# Mutating a nanobody against CheC

The target is the chemotaxis protein CheC from Acidovorax, possibly a single domain of it.

Target sequence: MTAKLDAEQIDALSEIFNIGVGKAAAAMGRLMHDEVLLSVPHVSIFTVSEAAQQLGAAGSTMHGIRQPFRGVFNGDALLIFPGDKSLEIVRIVAGQSVPGEDLSAIEQDAMSELGNVMLSACLAALADLLGNEFELSPPRVDVGDSRTILGTRIQNHLVVFLHIRFELLSSQIEGFVVFVLNTTSLVALRAAVDRLLGRPVPAD

Starting nanobody, numbered sequentially like the target: QVQLVESGGGLVRTGGSLRLSCAASGSGFSPSFTKWYRQAPGLQREWIATIFSRGSTVYASSVEGRFTGSRENEETVYLYLNNLEPEDTAVYYCEVFNSSDGEAYWGQGTQVTVSS

The two are predicted to dock like this:
């Protein structure tokens, strides 16, 4: 069965995603002492390779904080920052007296915890709006290009790809909030969105 | 709702030690960026320590080497205050971000008074 979303489902999912990322942005703004601007959200069905192209030029180094989630549908939530901003982020969120060198463990812990705050806030808002609960796995911090950050086994496999760009105005740090779901999750995702829209939903 | 309660404050002489605790209660709690602050009368609240859930801790320069933070479990952290000075007199607060809802929570504070 070919996985598809109609225009109303895409609009609803985009609005739900934007609300969830808005909660994450509020948390980020508080943690970073900065104003967060969000782009228009995008919902697409892409190959993993095509999704990676949305996140930046090939060869650009990034930090990705990845947290698998499970519930009525499953996927990965990611918070992505430019690779050259990691120390600045650590100092803002953890304390300005953090040393400039020998930061590997502190950087990992700070980034992991930032992802946990941000992505949990986002997912909690989605859970509330969709009337479902999700279990979020411990975060993993990866460093690399967009293909490494998406961390996928099969590059030509189709995924449901939700992404939004953010900008921290004072710090001039840009990044992404990304949700990646496999197409088997699309059926459950459509059902959850259809319940929100008041549409008939098939029995399990 | 999550509630935080600081305790362990009191009156102590210069050079003394105290152990503060920050205990959470309520449902849906998943702590992140657990921080200690203090506020002396008429001054701005000062950050003093951050305790990460994964094990790292960081301290403000004003307390580094004298204060030690540790996590007992998801609901409880401690701040050990050693070699206390009159300048450490303040109300000590904990703040935690609850990763389940992305909101910050604060306790009511615990008073530490260091006499000469």
């Amino acid at each position: 069965m070919t996985a598809k979303l109609d225009a109303e489902q895409i609009d609803a999912l985009s609005e739900i995603f934007n609300i969830g990322v808005g909660k994450a942005a509020a948390a980020m703004g508080r943690l970073m002492h900065d104003e967060v601007l969000l782009s228009v959200p995008h919902v697409s069905i892409f190959t993993v390779s095509e999704a990676a192209q949305q996140l930046g030029a090939a060869g650009s180094t990034m930090h990705g904080i990845r947290q698998p989630f499970r519930g009525v549908f499953n996927g990965d939530a990611l918070l992505i920052f430019p690779g050259d901003k990691s120390l600045e982020i650590v100092r803002i969120v953890a304390g300005q007296s953090v040393p400039g060198e020998d930061l590997s463990a502190i950087e990992q812990d700070a980034m992991s915890e930032l992802g946990n705050v941000m992505l949990s806030a986002c997912l909690a808002a989605l859970a509330d709006l969709l009337g479902n609960e999700f279990e979020l796995s411990p975060p993993r911090v990866d460093v690399g290009d967009s293909r490494t950050i998406l961390g996928t086994r099969i590059q030509n496999h189709l995924v449901v790809f939700l992404h939004i760009r953010f900008e921290l105005l004072s710090s001039q740090i840009e990044g992404f909030v990304v949700f990646v779901l496999n197409t088997t999750s699309l059926v459950a995702l459509r059902a959850a969105v259809d319940r929100l829209l008041g549409r008939p939903v098939p029995a399990d | 709702q999550v509630q935080l309660v600081e305790s362990g404050g009191g009156l102590v002489r210069t050079g003394g030690s105290l152990r503060l605790s920050c205990a959470a209660s309520g449902s849906g709690f998943s702590p992140s960026f657990t921080k200690w602050y203090r506020q002396a009368p008429g001054l701005q609240r000062e950050w003093i320590a951050t305790i990460f859930s994964r094990g790292s801790t960081v301290y403000a320069s004003s307390v580094e080497g004298r204060f030690t933070g540790s996590r007992e479990n998801e609901e409880t952290v401690y701040l050990y205050l050693n070699n206390l000075e009159p300048e450490d007199t303040a109300v000590y607060y904990c703040e935690v971000f609850n990763s389940s809802d992305g909101e910050a929570y604060w306790g009511q504070g615990t008073q530490v008074t260091v006499s000469s």

None of these binders was made or assayed, so every structure and binding effect is a prediction.

## CDR3 and the target's helices

The first step mutates the binder with G102Y. Gly102 only grazes the target's Ala27, Val117 and Ala121. The predicted effect is a large improvement in binding, and this variant becomes the reference, the design to beat. Tyr102 rests against Ala27 and Ala121, probably because their small side chains leave room for a ring to cover nonpolar surface that glycine cannot reach.

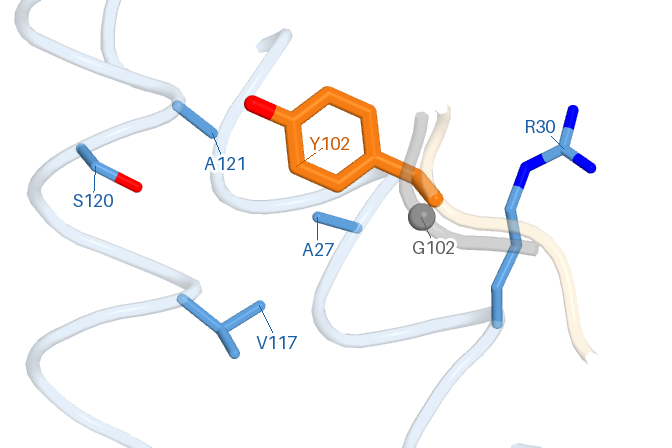
G102Y near the target's Ala27, Val117 and Ala121, with the old side chain gray, the new one orange and target residues blue. Each close-up shows one of several predicted models, with close polar atoms joined by dashes; the discussion ignores those that don't recur across predictions.

## CDR1, CDR2 and the acidic patch

Next come S32A and R54I. Ser32 lies against the target's Glu113, and Arg54 forms a salt bridge with its Asp109. In the model, the change seems to help, and both mutations join the reference. Ala32 keeps the Glu113 contact, while Ile54 leans on Asp109. Exposed salt bridges often contribute little because water competes for both charges, which may explain why this one is dispensable.

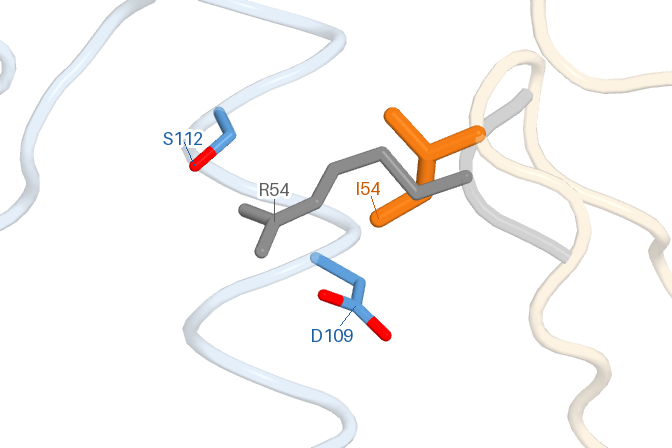
R54I beside the target's Asp109 and Ser112.

## The target's helix end at Ala94

The following step pairs T50D with E103D. Thr50 touches the target's Ala94 and hydrogen-bonds to its backbone; Glu103 in CDR3 hardly reaches the target's Arg30. The mutant is expected to bind far less avidly than the reference, and is dropped. Asp103 gains a salt bridge with Arg30, but Asp50 bonds to the backbone of Gly95 instead, and the binder's framework Trp47 loses Ala94. Partly burying a charge at position 50 may be the cost.

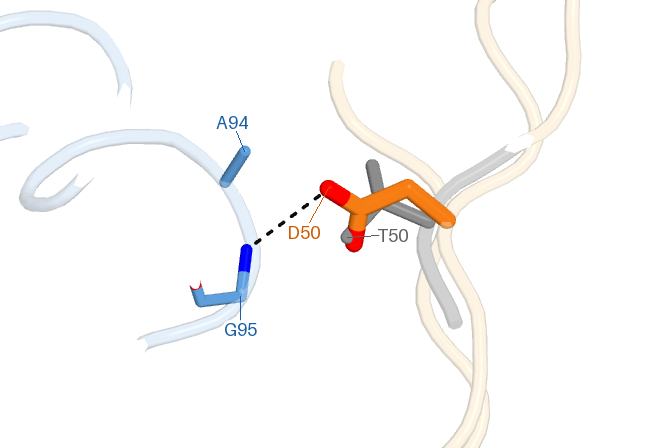
T50D beside the target's Ala94 and Gly95.

## Around the target's Leu31 and Glu113

F33Y, S56F, Y59H and F97Y arrive together. Phe33 nestles among the target's Leu31, Val93, Ala110, Glu113 and Leu114, with a backbone hydrogen bond to Glu113. Ser56 hydrogen-bonds to Asp109, Tyr59 brushes Pro99, and Phe97 lies on Arg30 and Leu31. Interaction is predicted to be strongly disfavoured, so the reference stands. No reliable binding geometry emerges. Added hydroxyls may suit the nonpolar surface poorly, but no single mutation can be blamed.

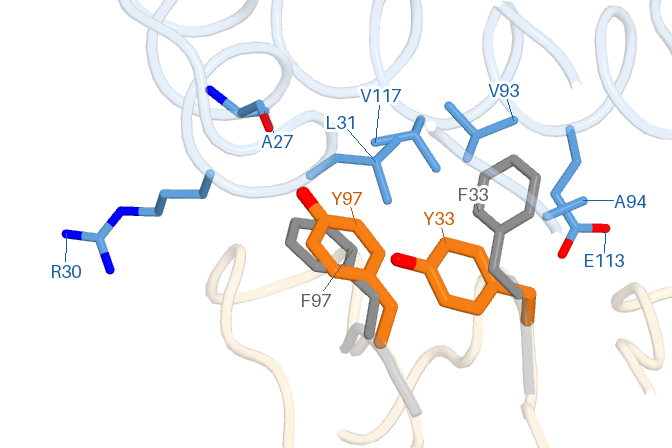
F33Y and F97Y, laid onto the earlier design's pose, near the target's Leu31, Val93 and Glu113.

S56D and F97R again replace the serine bonded to the target's Asp109 and the ring on its Arg30 and Leu31. They leave the nanobody a much weaker predicted binder and are discarded. The model cannot place this variant with confidence. Repulsion is plausible, since each new charge would face a like charge on the target.

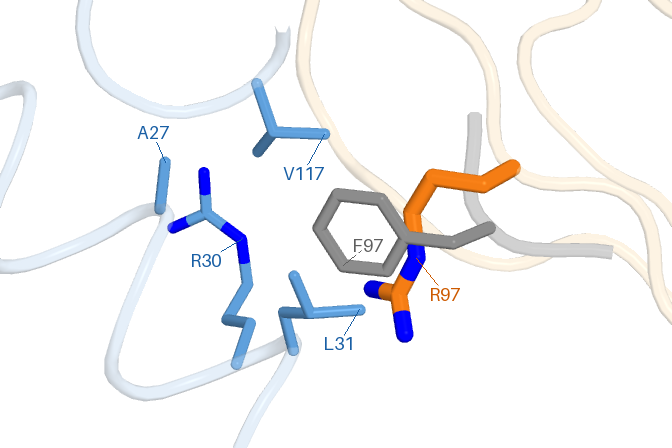
F97R near the target's Arg30, Leu31 and Val117.

## The flanks of the interface

This step combines A32S, V58L, S100G and Y102G. Ala32 touches the target's Glu113, Val58 its Val98 and Ile106, and Tyr102 its Ala27 and Ala121; Ser100 has no stable partner. The computed effect is a sharp reduction in binding, and nothing is kept. Ser32 adds a hydrogen bond to Glu113, Leu58 also reaches the target's Ala94 and Asp102, and Gly102 bonds through its backbone to Arg30. Losing the tyrosine that helped earlier probably outweighs these additions.

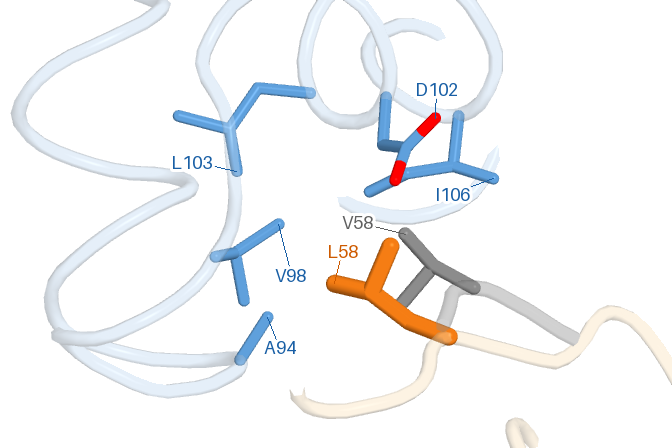
V58L among the target's Ala94, Val98, Asp102 and Ile106.

Next are I54L, F97Y, Y102S and E103R. Ile54 rests on the target's Asp109, Phe97 on Arg30 and Leu31, and Tyr102 on the two alanines, with Glu103 skimming Arg30. The change seems to hurt modelled binding badly and is set aside. Leu54 and Arg103 find no lasting contact, Tyr97 sits on Leu31 and Val117, and Ser102 offers only a backbone bond to Arg30. Uncovering the alanines is again a likely contributor.

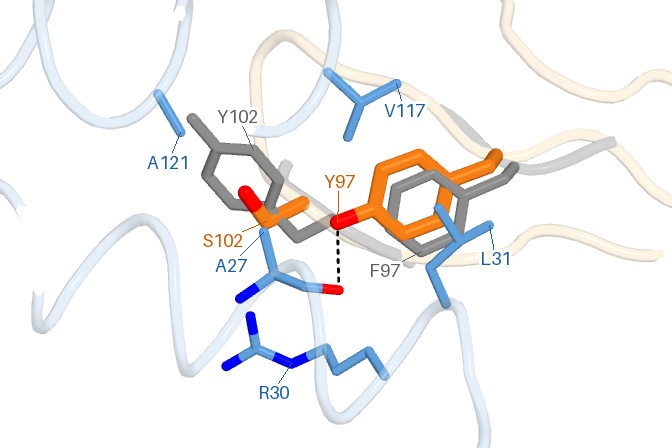
F97Y and Y102S near the target's Ala27, Arg30, Leu31, Val117 and Ala121.

## CDR1 and CDR2 along the Glu113 helix

F33P, S53R, I54V and V58T follow. Phe33 occupies its nonpolar pocket, and Ser53 hydrogen-bonds to the target's Glu113 through both backbone and side chain. Ile54 meets the target's Asp109, and Val58 its Val98 and Ile106. The mutant is predicted to bind far less avidly than the reference, which stays. Its placement is uncertain, but proline is a natural suspect, having neither an aromatic ring nor a backbone NH to donate.

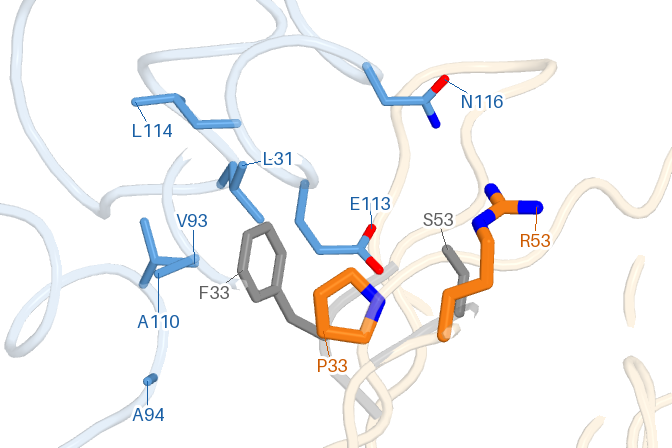
F33P and S53R near the target's Leu31, Val93, Glu113 and Leu114.

S53I alone then replaces the serine that bonds to the target's Glu113. Predicted interaction is essentially unaffected, and the reference keeps Ser53. Ile53 preserves the backbone bond and lies against the glutamate. The hydroxyl therefore looks expendable, perhaps because packing makes up for it.

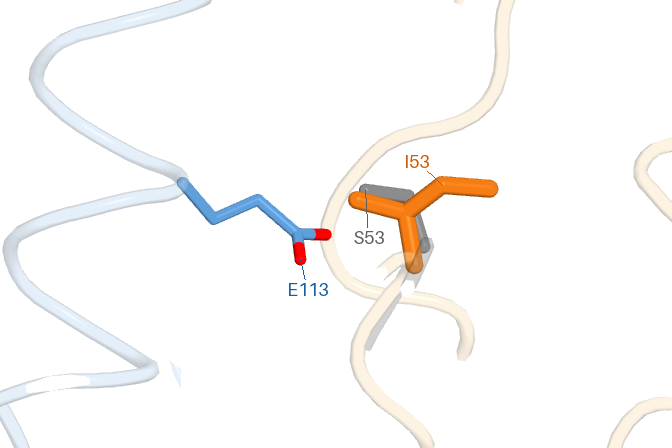
S53I beside the target's Glu113.

The next step makes T50I and F52M. Thr50 bonds to the backbone of the target's Ala94, while Phe52 spans Ala94, Asp109, Ala110 and Glu113. The pair leaves the nanobody a far weaker binder in the model and is rejected. Ile50 still touches Ala94 but cannot hydrogen-bond through its side chain, and Met52 loses Ala94. Both Thr50 replacements give up the same bond, suggesting that it matters, though neither is tested alone.

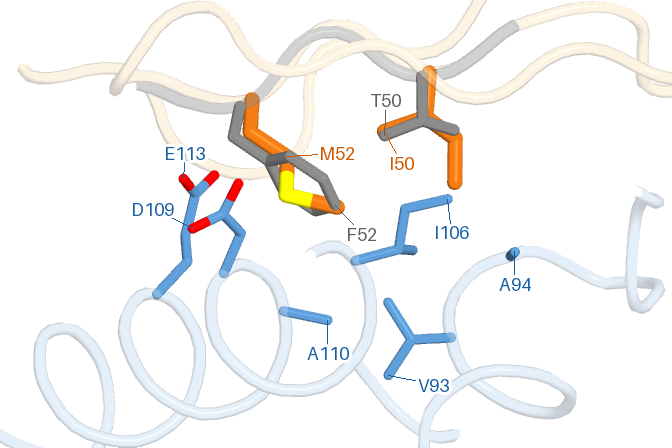
F52M and T50I near the target's Ala94, Asp109, Ala110 and Glu113.

F33H and E103K alter the ring in the pocket and the glutamate at the fringe of the target's Arg30. The expected effect is much reduced binding, so neither is retained. His33 gains a side-chain hydrogen bond to the target's Glu113 but loses Val93, Ala110 and Leu114, and Lys103 has no regular partner. A smaller, more polar ring probably fills this pocket poorly.

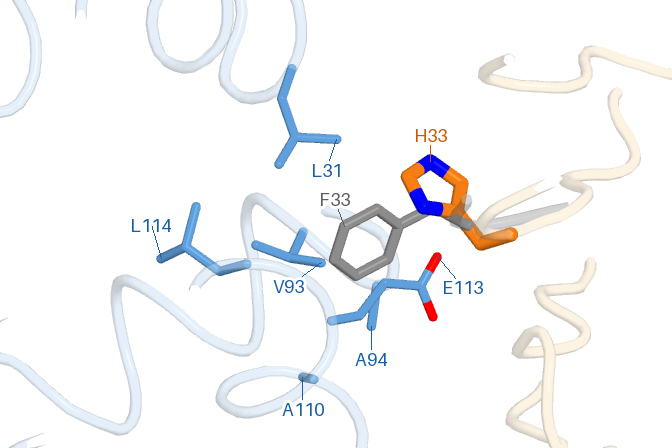
F33H among the target's Leu31, Val93, Ala110, Glu113 and Leu114.

P31G, F52L, S53N and F97Y come next. Pro31 makes no consistent contact, Phe52 spans the target's Ala94 and acidic patch, Ser53 bonds to Glu113, and Phe97 covers Arg30 and Leu31. The change seems very harmful to predicted binding, and the reference holds. With no trustworthy pose the cause is unclear, although Tyr97 recurs from other unfavourable combinations and glycine could loosen CDR1.

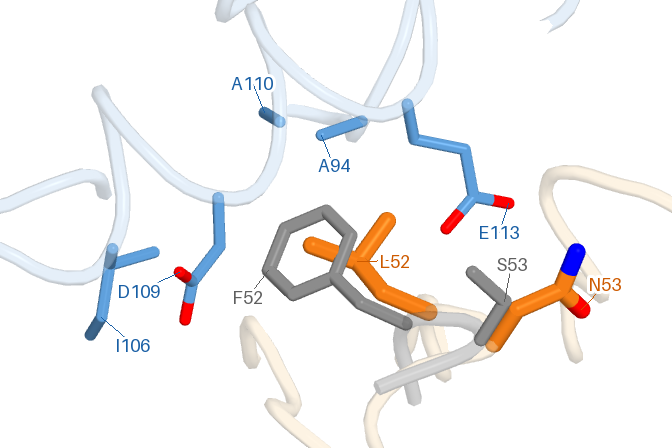
F52L and S53N near the target's Ala94, Asp109 and Glu113.

Another step gathers F52L, S53I, T57I and V58L in CDR2. Phe52 and Ser53 hold the contacts just described, Thr57 has no steady partner, and Val58 touches the target's Val98 and Ile106. The mutant should, by prediction, bind more avidly than the reference, and replaces it with all four mutations. Leu52 keeps Asp109, Ala110 and Glu113 but releases Ala94, which the binder's Leu58 and Phe33 now touch. Ile53 lies on Glu113, and Ile57 grazes Ile106. The gain may come from joint repacking, since S53I alone is neutral. F52L and V58L also show that a mutation from a losing combination can belong in a winning one.

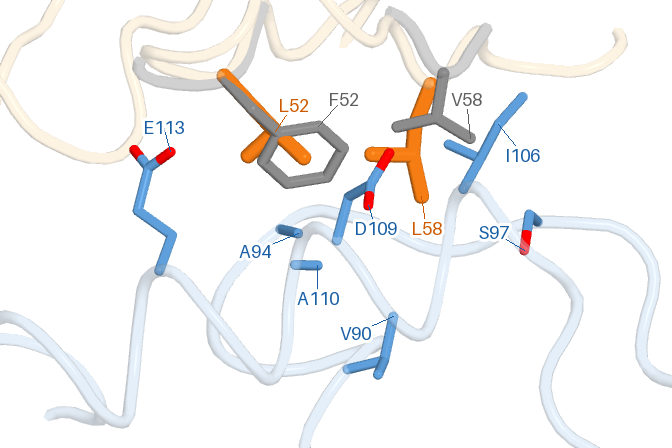
F52L and V58L among the target's Ala94, Ile106, Asp109, Ala110 and Glu113.

## CDR3 near the target's Val117

S99V and Y102W change a serine that brushes the target's Val117 and the tyrosine on its Ala27 and Ala121. Interaction is computed to be heavily disfavoured, and both are dropped. Val99 skims Val117 and Ser120. Trp102 meets Val117, Ser120 and Ala121 and bonds through its backbone to Arg30, but leaves Ala27. The larger ring may sit less well, though the contacts do not clearly explain the loss.

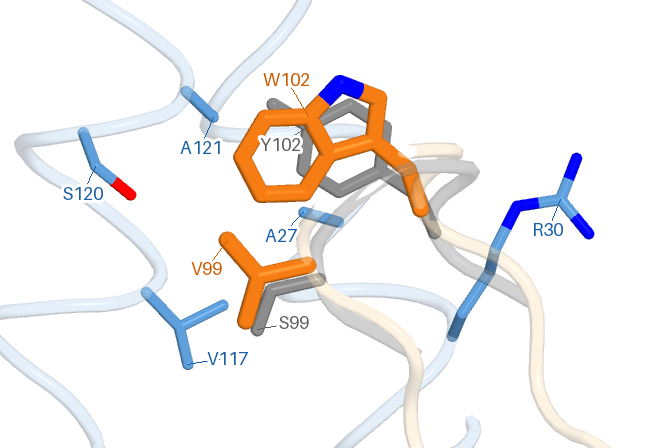
Y102W and S99V near the target's Ala27, Arg30, Val117, Ser120 and Ala121.

## The target's Asp109 and the nonpolar pocket

S56L replaces a serine that touches and hydrogen-bonds to the target's Asp109. It leaves a much weaker predicted binder and is not kept. Leu56 reaches Ile106 and Asp109, but the hydrogen bond is gone. This carboxylate probably needs a small donor beside it, consistent with the earlier Phe56 and Asp56 variants.

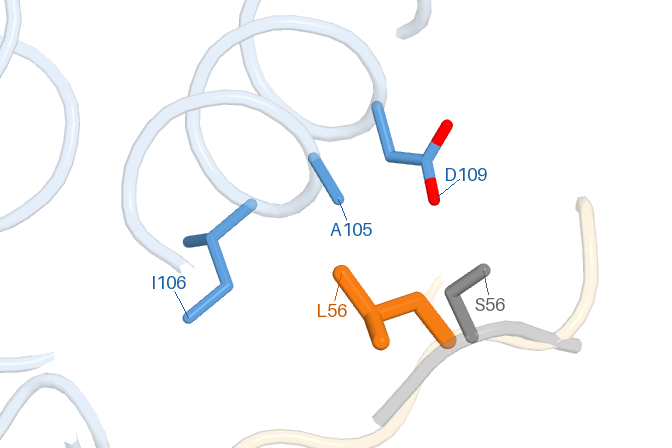
S56L beside the target's Ile106 and Asp109.

F33A removes the ring now surrounded by the target's Leu31, Val93, Ala94, Ala110, Glu113 and Leu114. The modelled effect is a steep fall in binding, so Phe33 stays. No dependable pose remains. Because this mutation acts alone, it gives the clearest evidence that the ring anchors the interface.

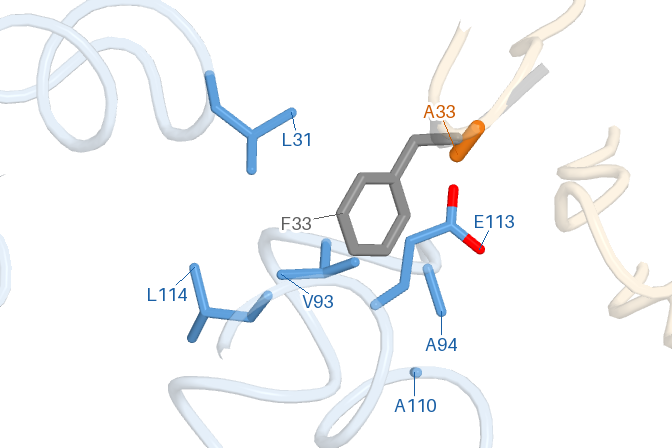
F33A among the target's Leu31, Val93, Ala94 and Leu114.

F33S and S56L together replace that ring and the serine bonded to the target's Asp109. The change seems to hurt predicted binding severely and is discarded. The model again finds no convincing arrangement, presumably because the pocket is left empty and the hydrogen bond is lost too.

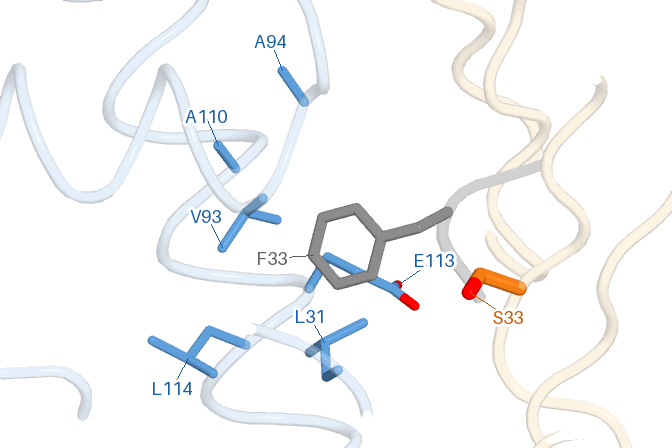
F33S among the target's Leu31, Val93, Glu113 and Leu114.

## What the target wants

The best design carries S32A, F52L, S53I, R54I, T57I, V58L and G102Y. Its interface is modelled with confidence, and it is predicted to bind far better than the starting nanobody.

Final sequence: QVQLVESGGGLVRTGGSLRLSCAASGSGFSPAFTKWYRQAPGLQREWIATILIIGSILYASSVEGRFTGSRENEETVYLYLNNLEPEDTAVYYCEVFNSSDYEAYWGQGTQVTVSS

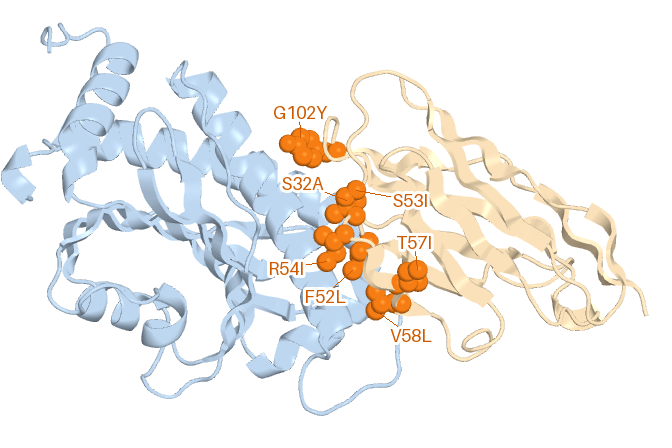
The whole final complex, with the target pale blue, the binder pale orange and side chains that differ from the start as orange spheres.

The predictions favour binder Phe33 in the pocket lined by the target's Leu31, Val93 and Leu114, Tyr102 over its Ala27 and Ala121, and a small hydrogen-bond donor, Ser56, at its Asp109. They also support keeping Phe97 on the target's Leu31 and Thr50 at its Ala94 backbone, though these are only varied alongside other positions. Aliphatic side chains at binder positions 52, 53, 54 and 58 suit the helix running from the target's Ile106 to Glu113, despite its acidic residues.

The predictions argue against a smaller or more polar residue at binder position 33, loss of the ring at 102, bulk at 56, and charges facing like charges. A new hydrogen bond or salt bridge does not appear to repay lost packing at the anchoring rings.